The target was an acyl-CoA thioesterase from the FCB group, with the sequence: MLMPKDTNGHGTIFGGVILSHLDIAGAVEARKHTTHRVVTVAIDKVEFIAPVEVGDLVSYYTKTERVGNSSVTVAIDVEAERADGTGTARVTLARAVYVAVDSRGNSVSL

The starting design was a 74-residue minibinder: RDKEIISLPLDGKEIFIVYDFNTGIIRALDEDKEEEFSDELIERIKEFLEKKFNIEELSFEKNGKELIFKGVKK

Predicted starting complex, target first:
Amino acid sequence: MLMPKDTNGHGTIFGGVILSHLDIAGAVEARKHTTHRVVTVAIDKVEFIAPVEVGDLVSYYTKTERVGNSSVTVAIDVEAERADGTGTARVTLARAVYVAVDSRGNSVSL
Amino acid sequence: RDKEIISLPLDGKEIFIVYDFNTGIIRALDEDKEEEFSDELIERIKEFLEKKFNIEELSFEKNGKELIFKGVKK
């Protein structure tokens, strides 16, 4: 459920809002692999296949794809459930890379 | 799929519901993490979860700045 302030004036949600929430979701997944703080180093190939409309319920489905020495790659599948009950639409598929860091911001082993 | 995260705007806050498919545990976290969840906000989150996931007898506990929910599906 998204609010009007997140729209581009035509009842659809700014892509930047979805990107920021997608990044948060990916970090939640990545943190299951480490007690260290994680930072986002890349988000690949966010194509918006369908719009997100005001009132939609947006779900971010996450899966760990790769675990490196200090990094986690997360696949994120974004779906919008229409408020009018007509069904769901795939909004985007993305892949994000997170790196574990110490208190000084240097990469560390997971 | 490991988790489902739902963005939920309530009372001017962006709440993220985190459902872990492996454990069945549902968490709620506030993007800003500036203050504890009010009783009123907790009730609204609980109502959403009960309806969305068809859960009876939803209980919760606080874990730091997050809420952890457990319940029985119908």
């Amino acid at each position: 459920m998204l609010m009007p302030k997140d729209t581009n004036g035509h009842g659809t949600i700014f892509g930047g809002v979805i990107l920021s929430h997608l990044d948060i979701a990916g970090a939640v997944e990545a943190r299951k692999h480490t007690t260290h703080r994680v930072v986002t180093v890349a988000i690949d190939k966010v194509e918006f296949i369908a719009p997100v409309e005001v009132g939609d319920l947006v779900s971010y489905y996450t899966k760990t794809e790769r675990v490196g020495n200090s990094s986690v790659t997360v696949a994120i599948d974004v779906e919008a459930e229409r408020a009018d009950g007509t069904g769901t639409a795939r909004v985007t598929l993305a892949r994000a890379v997170y790196v574990a860091v110490d208190s000084r911001g240097n990469s560390v082993s997971l | 799929r490991d988790k489902e995260i739902i963005s939920l705007p309530l009372d001017g806050k962006e709440i993220f519901i985190v459902y872990d498919f492996n454990t069945g545990i549902i968490r709620a976290l506030d993007e800003d993490k500036e203050e504890e969840f009010s009783d009123e906000l907790i009730e609204r989150i609980k109502e959403f979860l009960e309806k969305k996931f068809n859960i009876e007898e939803l209980s919760f506990e606080k874990n730091g700045k997050e809420l952890i929910f457990k319940g029985v599906k119908k």

All structures and effects on binding described here were computed, and none has been tested by experiment.

The first step, F48L+K52Y, gave a large decline in predicted affinity from the starting design, which remained the reference, meaning the best design so far. Both original residues lay in the binder's first helix and rested against target L57, and K52 also formed a salt bridge with target E81. The variant could not be placed reliably on the target, so reduced hydrophobic cover and the loss of the charge pair were only plausible causes.

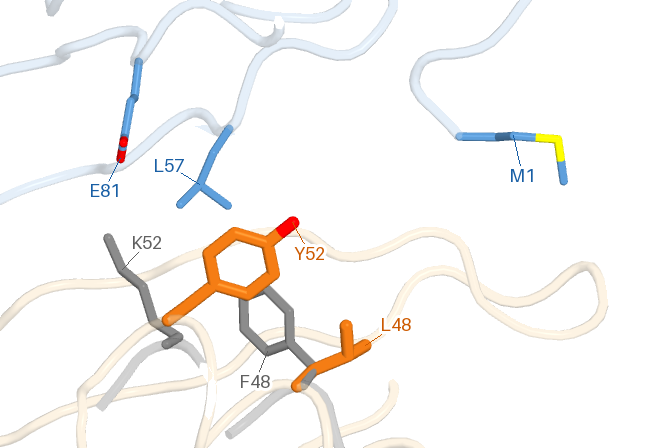
The replacements F48L+K52Y beside target M1, L57 and E81, with old side chains in gray, new ones in orange and target residues in blue. In every panel, a dashed line is a polar contact in that particular model; the text counts only contacts that most of the models share.

The S7F+L29W variant was predicted to be better able to bind. In the binder's first strand, S7 had touched target H21 and made a backbone hydrogen bond with V58. F7 lacked that bond but lay against target H21, I24 and Y60, a patch that seemed suited to a large aromatic ring. In the third strand, L29 had only grazed target V28, and W29 made no lasting contact. Elsewhere, binder E14 gained a hydrogen bond to target H21, while binder F16 lost touch with it. Both replacements were carried forward into the new reference.

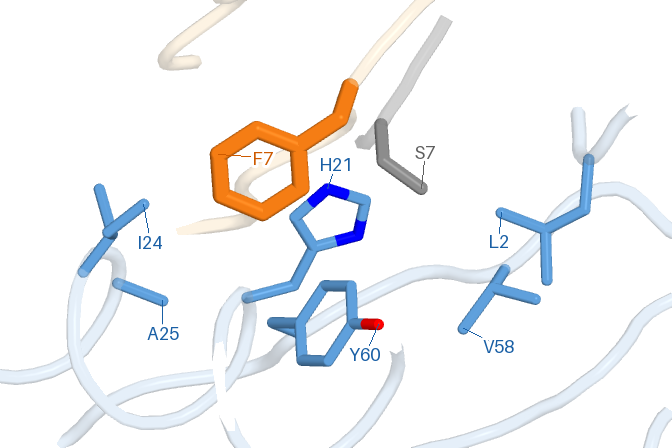
S7F among target H21, I24, A25, V58 and Y60.

For F7E+N22Q, the prediction was much weaker binding. No dependable model of the complex emerged, but exchanging the ring for a carboxylate would probably have removed the packing on target H21, I24 and Y60 and put a charge against a largely nonpolar surface. Binder N22, in a loop, had only brushed target K32.

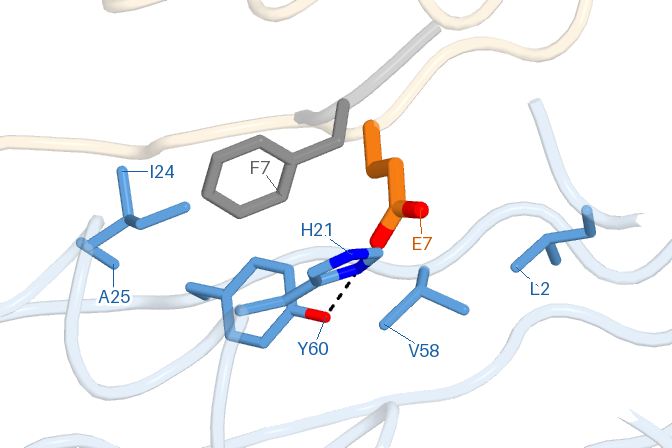
F7E with target H21, I24, A25, V58 and Y60.

With F7S+N22E, modelled affinity fell below that of the reference. The restored serine gave up the ring's contacts and made a backbone hydrogen bond with target M1, while E22 found no stable partner. Added packing by binder F16, W29 and E31 did not make up the difference. Since W29 was still present, the result suggested that F7 mattered to the earlier gain, although N22E prevented a clean comparison.

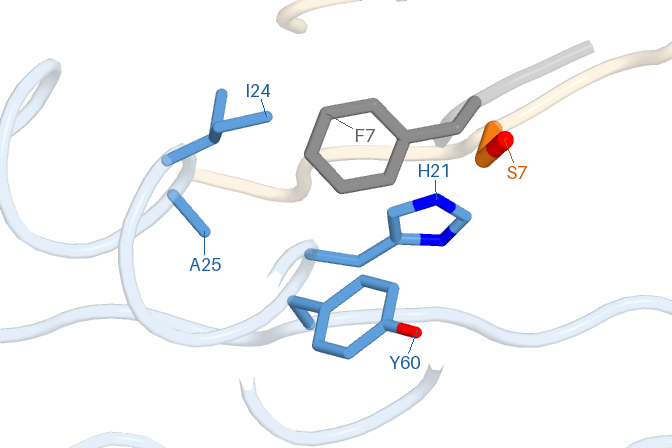
F7S next to target H21, I24, A25 and Y60.

The K3Y+E14D variant was expected to bind about as well as the reference and was not retained. In the first strand, Y3 kept the lysine's contact with target E29 and its backbone bond to T62, and also reached V28 and K32. In the second strand, the shorter D14 lost the hydrogen bond to target H21. A gain and a loss may have cancelled, or neither may have mattered much.

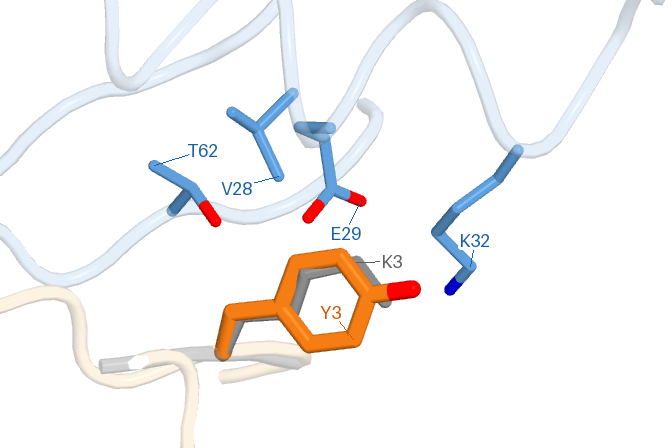
K3Y alongside target V28, E29, K32 and T62.

According to the calculation, I6V+N22Q would make binding essentially no different, and the reference stood. Binder I6, in the first strand, had leaned on target L57, whereas the smaller valine only skimmed L57, V58 and S59. Q22 had no steady contact, and binder K52 gained a hydrogen bond to target S59. Looser packing at position 6 thus appeared tolerable.

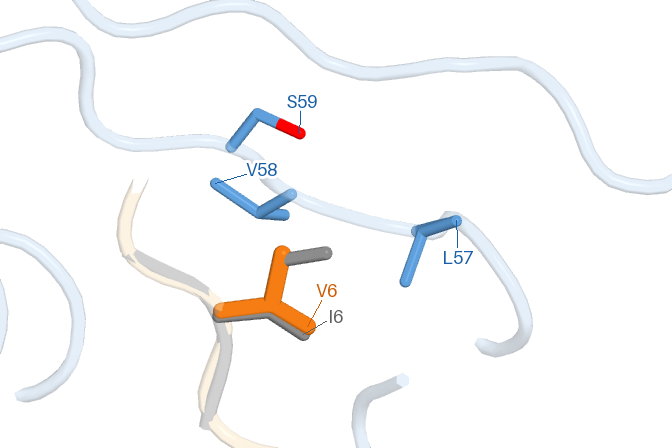
I6V near target L57, V58 and S59.

The step E4Q+I5V produced no real departure from the reference in predicted affinity and was set aside. Q4 reproduced the glutamate's hydrogen bonds and packing with target S59 and Y61, implying that these hydroxyl-bearing residues did not need a charged partner. Its first-strand neighbour V5 kept the contact with target A25 and the backbone bond to Y60, but no longer reached T62.

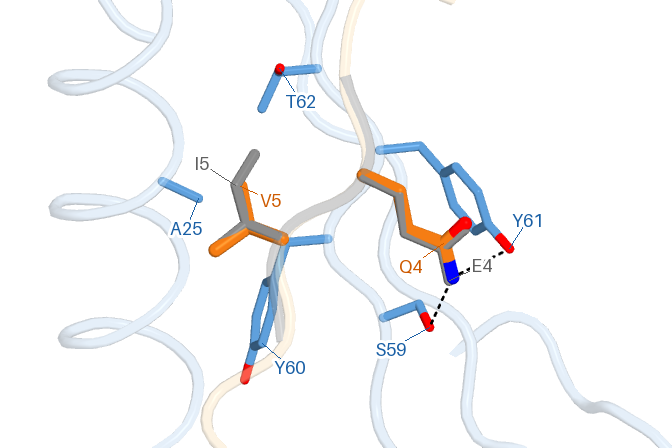
E4Q+I5V with target A25, S59, Y60, Y61 and T62.

P9R+F21Y was computed to leave the binder less able to bind. P9, in the first strand, had no persistent contact in the reference, and arginine only approached target M1, M3 and K5. In a binder loop, Y21 lay against target Y61 as F21 had done. These contacts did not explain the decline, though losing proline's rigidity or bringing a positive charge near target K5 may have contributed.

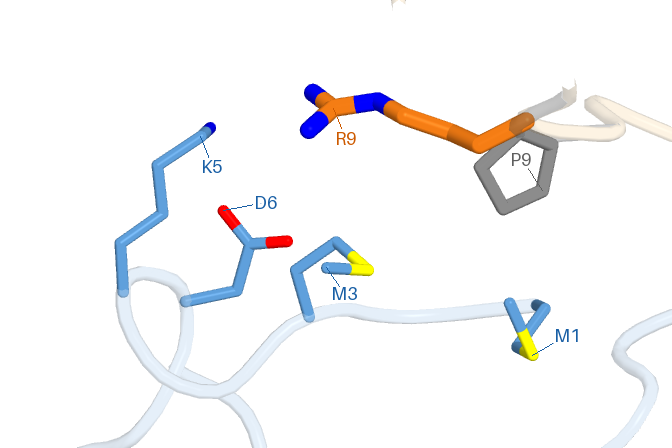
P9R near target M1, M3, K5 and D6.

R1K+I5L would, by prediction, make binding much weaker. At the binder's N-terminus, lysine kept the arginine's packing on target Y61 and its salt bridge with D77, but lost the bridge to E79. L5 retained target A25 and the backbone bond to Y60 while exchanging T62 for V28. Leucine lacks the β-branching of isoleucine and valine and may have fitted this strand position poorly, but its effect could not be separated from that of R1K.

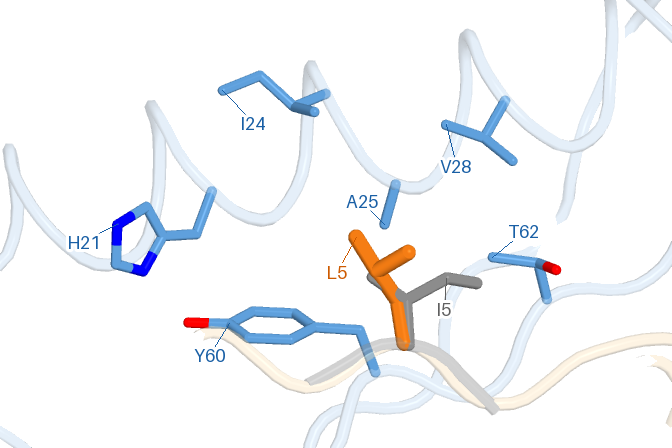
I5L among target A25, V28, Y60 and T62.

After R1Y+I6Q, estimated affinity stayed about level with the reference, which was kept. Y1 gave up the salt bridges but packed against target Y61 and D77 and hydrogen-bonded to the latter. Q6 traded the contact with target L57 for a hydrogen bond to S59. The bridge to target E79 appeared dispensable in this setting, which cast more suspicion on I5L in the preceding step.

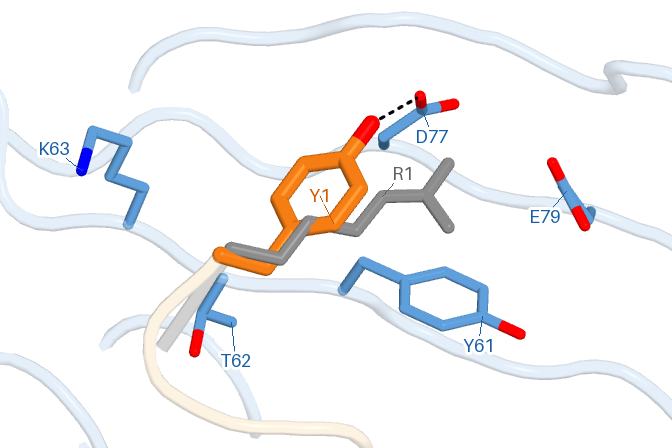
R1Y beside target Y61, D77 and E79.

The F16Y+F21L variant was modelled as about equally able to bind and was not adopted. In the second strand, Y16 met target I24 just as phenylalanine had, while L21 kept only a glancing contact with target Y61. The added hydroxyl and the smaller loop residue both appeared to be accommodated, at least together.

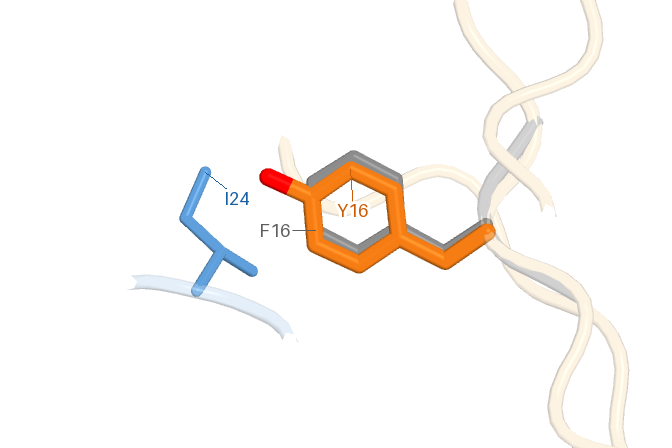
F16Y next to target I24.

On the prediction for I6H+E14D, binding would be weaker. H6 still touched target L57, and added packing on S59 and a hydrogen bond to the backbone of V58. However, binder E4 lost its hydrogen bonds to target S59 and Y61, and binder D14 again failed to hold target H21. Because E14D had been tolerated alongside K3Y, disturbance of E4 by the nearby histidine was a reasonable, though unproven, explanation.

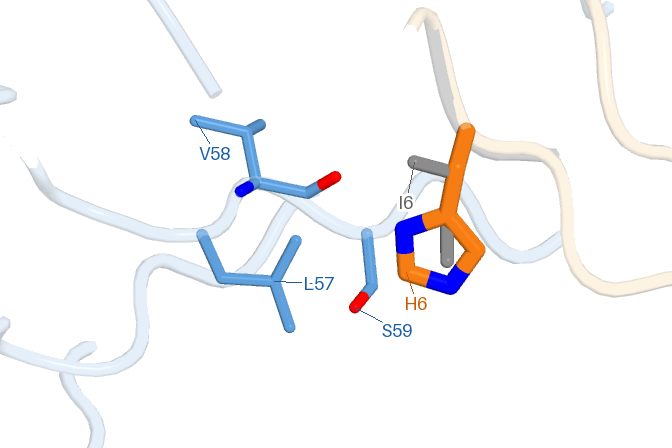
I6H with target L57, V58 and S59.

F7L+F48L brought a steep drop in computed affinity, and the variant had no reliably modelled position on the target. It removed the rings that had covered target H21, I24 and Y60 from the first strand and target L57 from the helix. Leucine is also nonpolar, so size or shape probably mattered at one or both sites. F48L had also accompanied the large loss in the first step, though it was not isolated in either.

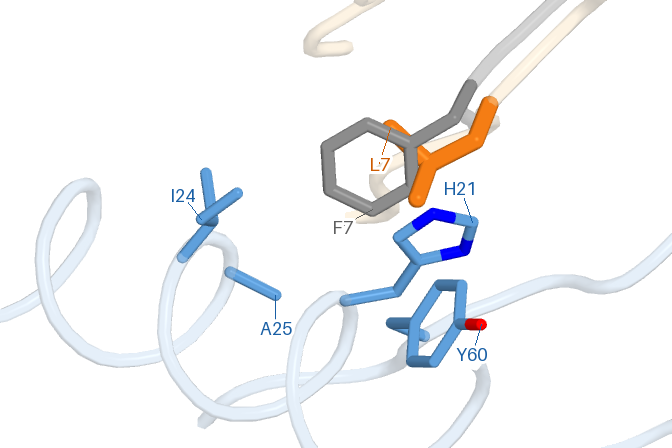
F7L among target H21, I24, A25 and Y60.

The E4M+I5F variant was predicted to be far less able to bind. M4 still lay against target S59 and Y61 but lost the hydrogen bonds to them. F5 spread over target A25, V28, Y60 and T62, while binder V18 lost contact with V28, and binder D2 and K3 stopped packing against target E29. The bulky ring may have displaced its neighbours, compounding the loss of polar bonds.

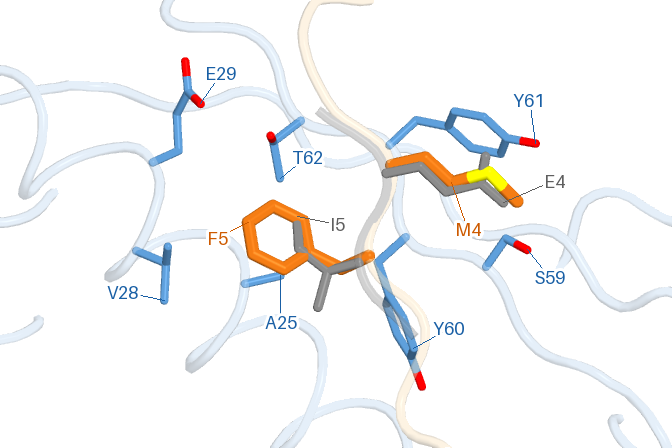
E4M+I5F with target A25, V28, S59, Y60, Y61 and T62.

With K3L+F37Y, binding was predicted to be stronger, and both replacements were carried forward into a new reference. Where K3 had lain against target E29, L3 also reached V28 and K32 and preserved the backbone bond to T62. Leucine plausibly suited the valine and the aliphatic stems of the charged residues, although Y3 had met the same partners without a net gain when paired with E14D. Binder I5 shifted from target T62 to V28, as it had in several neutral steps. Binder position 37, in a loop, made no sustained contact before or after, but an indirect contribution could not be excluded.

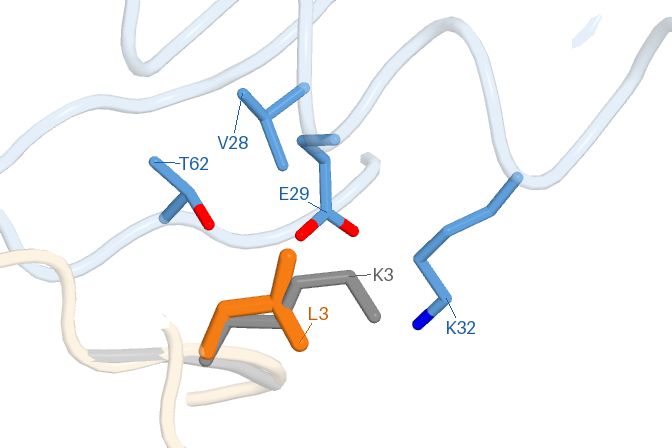
K3L alongside target V28, E29, K32 and T62.

D2L+F48Y gave a large decline from the reference in predicted affinity. Binder D2, in the first strand, had formed salt bridges with target K32 and K63 and a hydrogen bond to the backbone of T64. Leucine, with neither a charge nor a polar group in its side chain, kept only the contact with target E29 and the backbone bond to T62. In the binder's helix, Y48 scarcely reached target L57, on which phenylalanine had rested. Either loss could have been responsible.

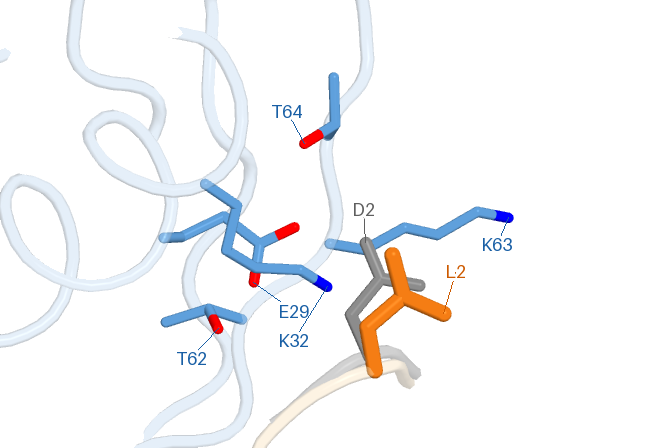
D2L among target E29, K32, T62, K63 and T64.

The best design overall carried K3L+S7F+L29W+F37Y and was predicted to bind far better than the start, with a confidently modelled interface: RDLEIIFLPLDGKEIFIVYDFNTGIIRAWDEDKEEEYSDELIERIKEFLEKKFNIEELSFEKNGKELIFKGVKK

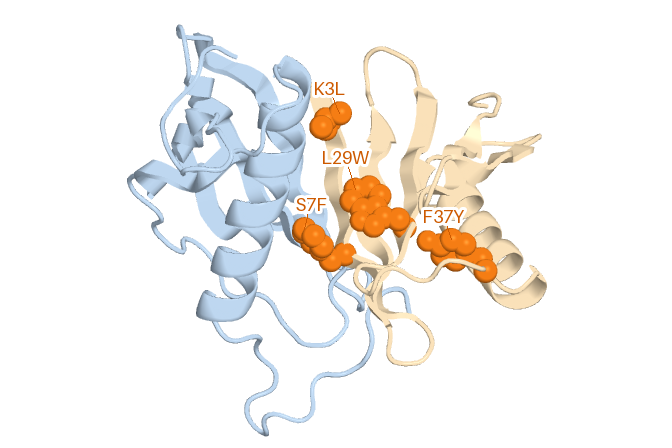
The whole final complex, with the target in pale blue, the binder in pale orange and side chains that differ from the start as orange spheres.

The predictions favored a binder whose first strand paired with the target backbone at Y60 and T62. Along it, they favored aspartate at position 2 near target K32 and K63, leucine at 3, a hydrogen-bonding glutamate or glutamine at 4, a β-branched residue at 5, and phenylalanine at 7 against target H21, I24 and Y60. In the helix, they favored keeping F48 and K52 against target L57, while binder positions 1, 6, 16 and 21 allowed some variation. Because replacements came in pairs, these assignments remained inferences, but the changes to avoid appeared to be replacing F7 or F48, placing leucine or phenylalanine at 5, histidine at 6 or arginine at 9, and making positions 2 or 4 nonpolar.